Scientist: The surface this antibody Fv covers is a patch of loops and strands on a DUF2175 domain-containing protein from Sulfolobales.

The target sequence is MSRPQTKWNCGLCGKPIYWDELFTFMSNKAVVHYTCFKEKASSTSKVDKDVMKVILDSLEDELNKIVVYKQRLSKVNDEEIKKVLDQTEKDAEKNAALFTRLVEKMSNVLG

The starting design is VH: QVQLQESGPGLVAPSQSLSITCTVSGFSLDFYAINWVRQPPGKGLEWLGMIHVDSSTQYNSALKSRLSISKDNSKSQVFLKMNSLHTDDTARYYCARFDYNTMGYWGQGTTLTVSS VL: DIVLTQSPASLSASVGETVTITCRASGNIYDALAWYQQKQGKSPQLLVYYADNLADGVPSRFSGSGSGTQYSLKINSLQPEDFGSYYCQHAYSDEPTFGGGTKLEIK

Modelled complex:
């Protein structure tokens, strides 16, 4: 079985993005592997390495939460529980976007 | 300042091999993939291939059997090799930096003429 | 795979006119479309990426638009330096491909 591929190629490395990978959406509409984003952000950081690590770790946490909440949503039929999980998943998406923008501001990842 | 510069042999006989070097400056091949594109005289642009940051390669499927792309990050150089040249391979050859699935910076190109 | 059909193949226009060049994709490319300008004897230069983002240093009279399978490059108030060839390019699939080009000539 081939790995399930998304419709996107990574804007940083040019390789396909697969659903089993973490990825984020940059402000210029590019979709990028989290690993590619992290590497470039770290190497082009405008702030101390430890500060950038805090931001990147927080982004990674939100990206992992999206995966986890989507898995939990698939296991539940109760509408009230689904509503809360769906909102929590959407909040994680919003948080991931905020941290992605913060990394863009505090590094030269946009180039 | 981001710059790319191609250098190649200029004139090559049919059935021989092409070797073109792209030398880059103002950025690191550790973080940027490089595309190769060619343009026959009076015609449009044709993508040839790309070398990714991790040195893996991707080629135009119609030309894959004849192409090889490699790099040396320490020398800031990317290499295009093409075997079994035909007169139809006459073109201007460009290297270009990959930027968000586009080609943001281009070299000036080097002309290859394949003639007996 | 994805084929780009660029139209028109050639276009004559006067300085000061507004022109639109189109690029149609054979399938959805999700805004992964770029536009390049190539003046005669020069290398291509990126004008627009991801359908509507102007590259650094590109005059605001250039604009990109579109989504799905239909994309356009608009040039307002043509200047003498805008004459040349224009190419679209997608990067949605494994192989980036270019449209056939549009030659913009002075009338």

How does the binder sit on that patch?

Colleague: The heavy chain lies over the target loop from G11 to K15 and reaches M26 and L110. The light chain covers K7, N9 and the stretch from N28 to A30. Binder residues carry H: or L:, target residues have no prefix, and numbering runs sequentially along each chain. All structures and binding changes here are computed by a model, not measured. Each candidate is compared with the reference, the best design so far.

Scientist: What comes of D to T at position H:54 together with Y to H at position H:100?

Colleague: Predicted affinity decreases sharply. In the reference, H:D54 in CDR-H2 forms a salt bridge with K15. H:Y100 in CDR-H3 rests against G11, M26 and L110 and hydrogen-bonds to the backbones of G11, V109 and L110. The candidate has no reliable modelled placement, and this pair alone cannot show which mutation is responsible.

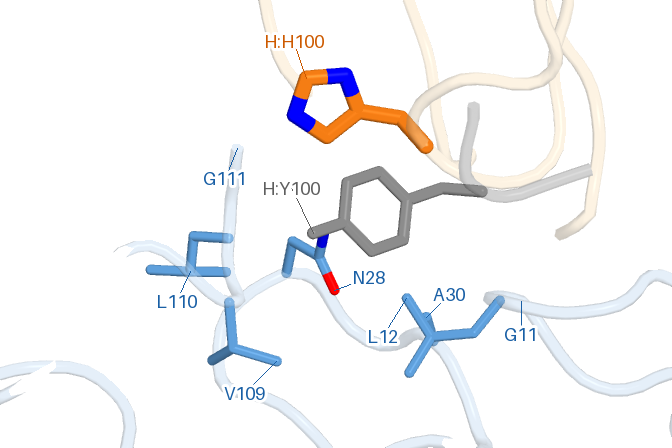
Y to H at position H:100, overlaid on the earlier pose near target G11, L12, A30 and L110, with the old side chain gray, the new one orange and target residues blue. Only one of the repeated predictions is pictured each time, with dashes for its possible hydrogen bonds; the discussion ignores those that don't recur across predictions.

Scientist: And on the light chain, Y to D at both L:30 and L:50?

Colleague: That is predicted to be very damaging. L:Y30 in CDR-L1 lies against K7, and L:Y50 in CDR-L2 against K29 and A30. Aspartate might seem a natural partner for lysine, but the model cannot settle on a bound arrangement. Losing the broad surface of the rings may cost more than the charges repay, though the two effects are not separated.

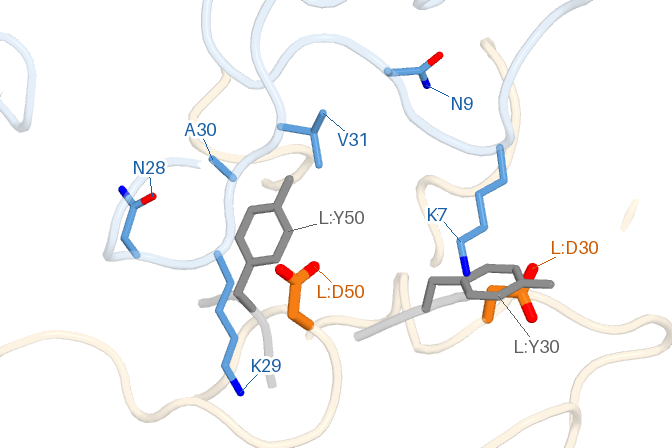
Y to D at positions L:30 and L:50, with target K7, N28, K29 and A30.

Scientist: How about V to Y at position H:53, in CDR-H2?

Colleague: It is predicted to be strongly harmful. H:V53 has no consistent contact with the target, and the tyrosine version yields no trustworthy complex, so contacts do not explain this. A bulky ring might crowd the interface or disturb its own loop.

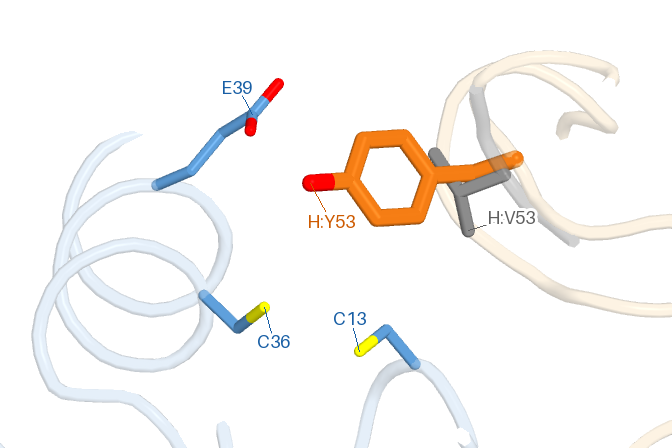
V to Y at position H:53, overlaid on the earlier pose near target C13, C36 and E39.

Scientist: What does Y to I at position L:92 do?

Colleague: Predicted affinity increases, and this candidate becomes the reference. In CDR-L3, L:Y92 leans on K7 and makes a backbone hydrogen bond to N9. Isoleucine keeps the K7 contact without that bond, while H:Y100 gains a contact with A30. Perhaps the smaller, branched side chain lets the binder seat a little differently.

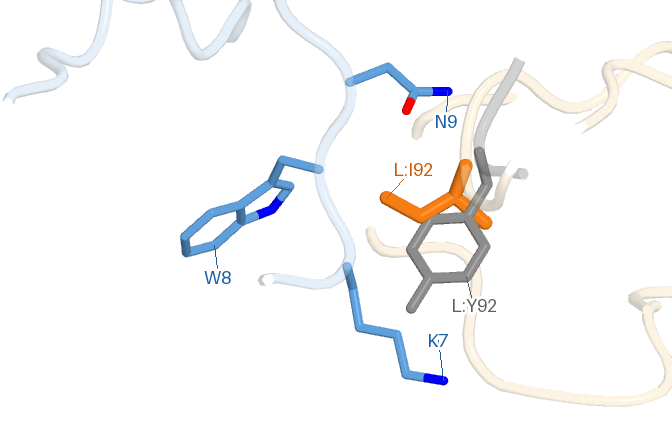
Y to I at position L:92, with target K7, W8 and N9.

Scientist: Suppose we take Y to R at position H:100.

Colleague: Predicted affinity falls a long way. The reference tyrosine sits against G11, M26 and A30, with hydrogen bonds to the target backbone. With arginine there is no dependable pose. A flexible, charged side chain probably suits this largely nonpolar spot poorly.

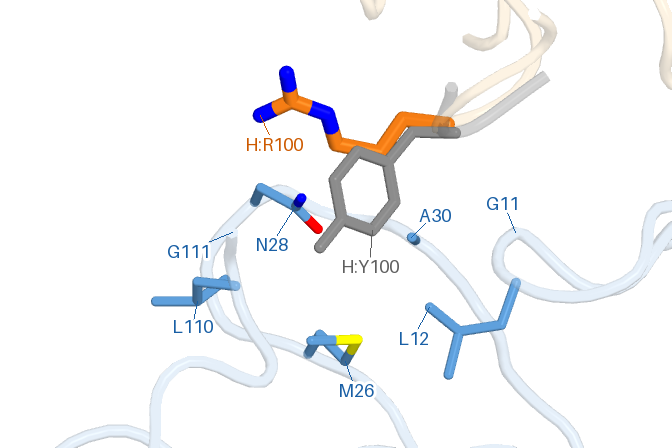
Y to R at position H:100, overlaid on the earlier pose near target G11, M26, A30 and L110.

Scientist: And its neighbour, N to G at position H:101?

Colleague: The model predicts severe damage. H:N101 hydrogen-bonds to the backbone of N9, and the glycine candidate cannot be placed with confidence. Glycine has no side chain to offer that bond, and it may also loosen CDR-H3.

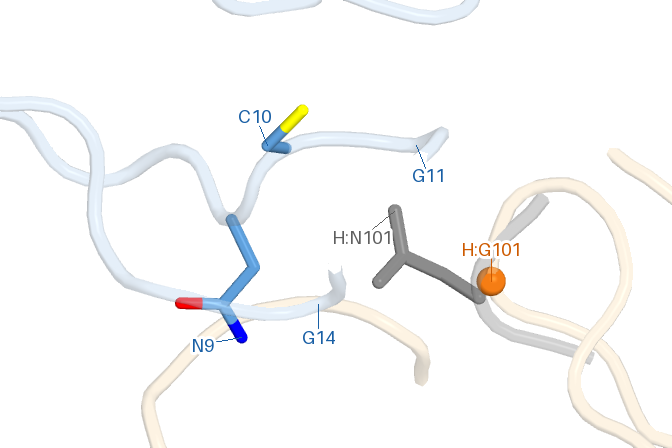
N to G at position H:101, overlaid on the earlier pose near target N9, C10, G11 and G14.

Scientist: What about Y to H at position H:100 by itself?

Colleague: Alone, it is predicted to be highly harmful. The tyrosine's contacts with G11, M26 and A30 give way to an uncertain pose. Histidine is aromatic but smaller and more polar, so a ring as such appears insufficient. This mutation could account for the first candidate's decline, although that does not clear its partner.

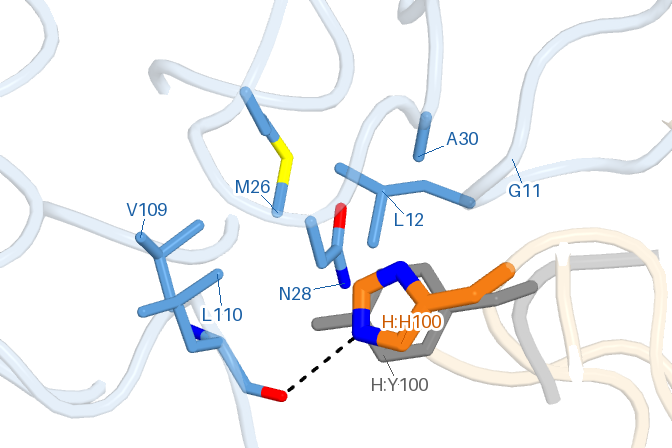
Y to H at position H:100, with target G11, M26, A30, V109 and L110.

Scientist: And Y to F at position H:100?

Colleague: That is predicted to be advantageous, and the reference now includes it. Phenylalanine gives up the hydrogen bonds to the backbones of V109 and L110 but keeps the backbone bond with G11. It nestles against G11, M26 and A30 and adds L12 and L110. Taken with histidine and arginine, this suggests the site wants a large hydrophobic ring and can do without the hydroxyl.

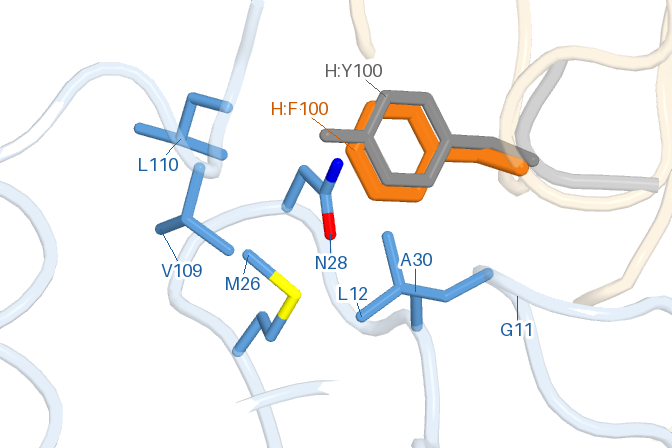
Y to F at position H:100, with target G11, L12, M26, A30 and L110.

Scientist: How does H to F at position H:52 fare?

Colleague: Predicted affinity rises, so we carry it forward. In the current reference this CDR-H2 histidine lies over G14 and K15, and phenylalanine touches the same two residues. The partners alone do not explain the gain, but a less polar ring may better cover the exposed glycine and the hydrocarbon part of the lysine.

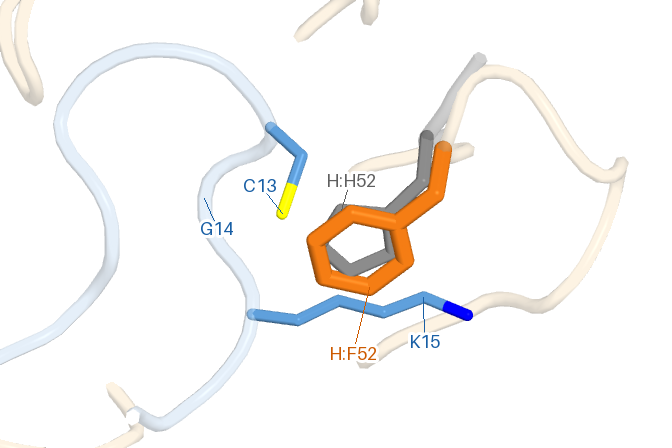
H to F at position H:52, with target C13, G14 and K15.

Scientist: What happens with Y to D at position H:32 plus D to F at position L:31?

Colleague: The pair is predicted to be helpful, and both join the reference. H:Y32 in CDR-H1 only grazes K40 by now, and aspartate there has no lasting contact. L:D31 in CDR-L1 both touches K29 and forms a salt bridge with it, whereas phenylalanine keeps just the packing. That salt bridge seems dispensable, possibly because a ring fits well along the lysine chain, but neither mutation can take the credit alone.

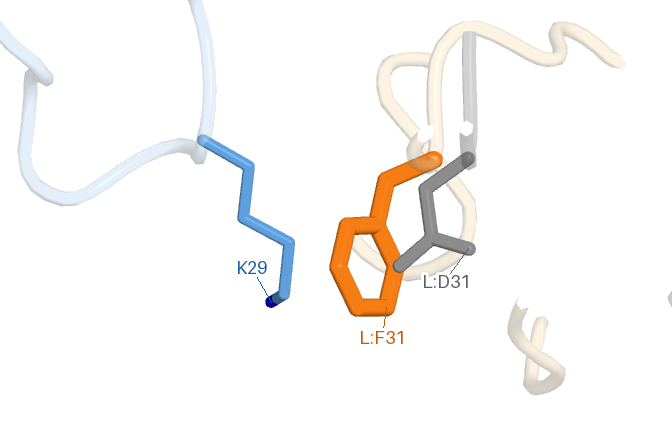
D to F at position L:31, with target K29.

Scientist: What if D to T at position H:54 comes on its own?

Colleague: There is a large decrease in predicted affinity. Threonine still hydrogen-bonds to K15, but the salt bridge is gone. A neutral polar group evidently makes a poor substitute, which suggests that the negative charge matters at this lysine.

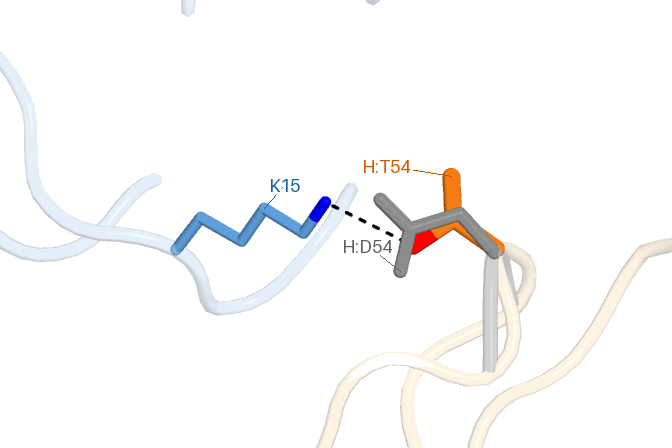
D to T at position H:54, with target K15.

Scientist: Now F to K at position H:31, along with D to F at position H:99?

Colleague: Together they are predicted to be advantageous, giving a new reference. H:F31 in CDR-H1 has no regular contact at this stage, nor does the lysine replacing it. H:D99 in CDR-H3 has none either, and phenylalanine merely brushes L110. So little contact leaves the gain unexplained, and it belongs to the pair.

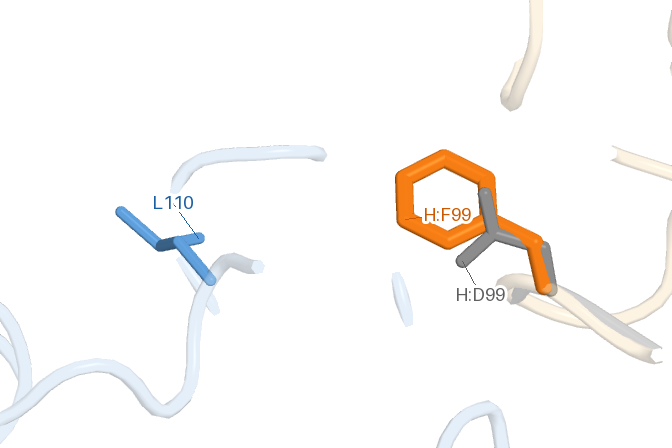
D to F at position H:99, with target L110.

Scientist: What is the effect of Y to V at position L:30?

Colleague: It is predicted to be tolerated, with no real gain, so the reference keeps tyrosine. The ring's contact with K7 is traded for a faint touch on W8. That ring therefore looks nonessential here, and the earlier double-aspartate result may reflect the added charge or the mutation at L:50.

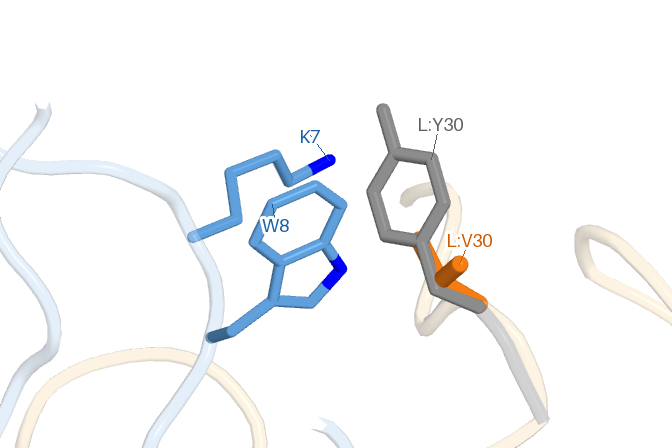
Y to V at position L:30, with target K7 and W8.

Scientist: And Y to L at position L:49, in the framework?

Colleague: Predicted affinity is about unchanged, and the reference stands. Tyrosine rests on N28, which leucine hardly reaches. Elsewhere, L:A91 loses its backbone hydrogen bond to N9, while H:F100 recovers the one with G11 that the current reference lacks. These shifts may roughly cancel.

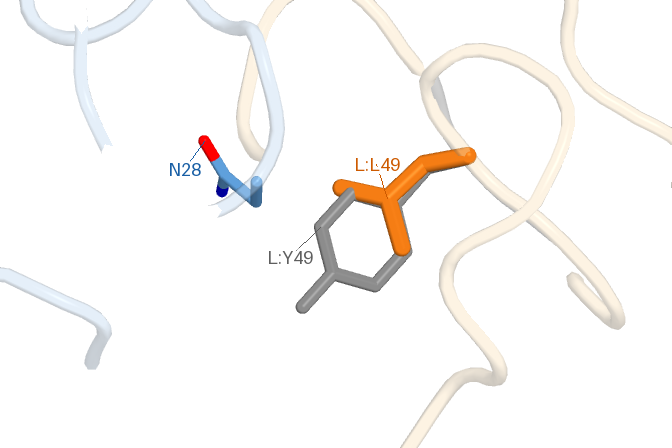
Y to L at position L:49, with target N28.

Scientist: How do Y to H at position L:30 and I to L at position L:92 work together?

Colleague: They are predicted to be harmless but no improvement, so neither is kept. Histidine meets K7 as tyrosine does. L:I92 now touches both K7 and W8, while leucine keeps K7, drops W8 and adds a backbone hydrogen bond to N9. L:A91 loses its own bond to N9, so this looks like an even exchange.

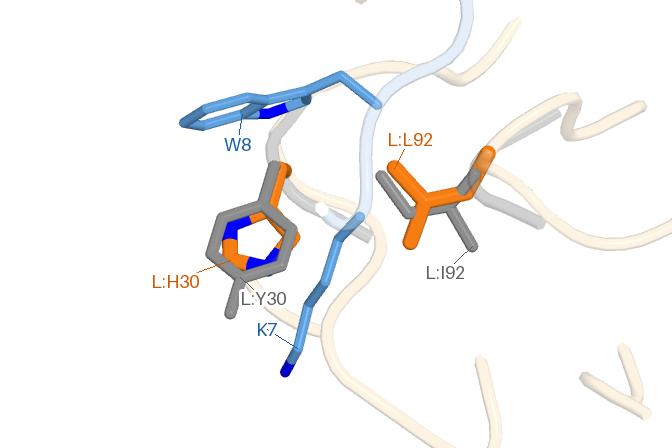
Y to H at position L:30 and I to L at position L:92, with target K7 and W8.

Scientist: What about N to D at position H:101?

Colleague: Predicted affinity drops steeply. In this reference, H:N101 hydrogen-bonds to the backbones of both N9 and C10, and the aspartate candidate has no convincing pose. Aspartate is nearly the same shape, but it is charged and lacks the amide that can donate hydrogen bonds. Since glycine also fares badly, the amide is probably what counts.

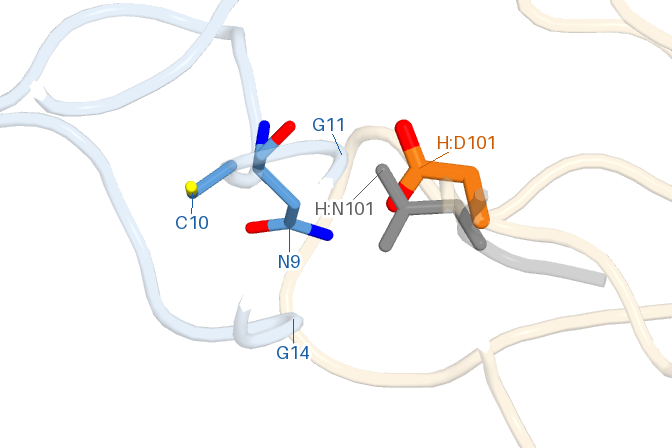
N to D at position H:101, overlaid on the earlier pose near target N9, C10, G11 and G14.

Scientist: Which design comes out best overall?

Colleague: The one carrying H:K31, H:D32, H:F52, H:F99, H:F100, L:F31 and L:I92. Its predicted affinity is far above that of the start, and its interface is modelled with confidence.

Its sequence is VH: QVQLQESGPGLVAPSQSLSITCTVSGFSLDKDAINWVRQPPGKGLEWLGMIFVDSSTQYNSALKSRLSISKDNSKSQVFLKMNSLHTDDTARYYCARFFFNTMGYWGQGTTLTVSS VL: DIVLTQSPASLSASVGETVTITCRASGNIYFALAWYQQKQGKSPQLLVYYADNLADGVPSRFSGSGSGTQYSLKINSLQPEDFGSYYCQHAISDEPTFGGGTKLEIK

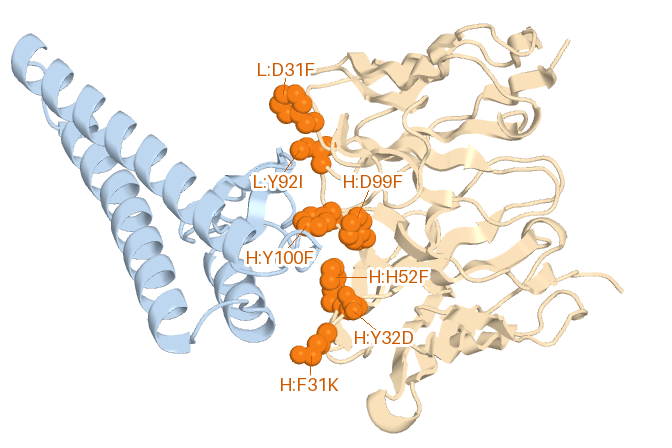
The whole final complex, with the target pale blue, the binder pale orange and side chains that differ from the start as orange spheres.

Scientist: So what does this target want from a binder?

Colleague: The predictions favor hydrophobic rings over the central loop: H:F100 against G11, L12, M26, A30 and L110, and H:F52 over G14 and K15. H:F98, never varied, covers G11 to G14 between them. They also favor two specific polar partners, an asparagine at H:101 for the backbone of N9 and C10, and a negative charge at H:54 for K15.

On the light chain, they favor an aliphatic side chain at L:92 beside K7. The best design flanks K29 with rings at L:31 and L:50 and retains a salt bridge from L:D52, though none of these is tested alone. L:30 and L:49 allow some variation.

The predictions argue against histidine or arginine at H:100, glycine or aspartate at H:101, threonine at H:54, tyrosine at H:53, and aspartates at L:30 and L:50 together. A nearby lysine is not reason enough to add an acid.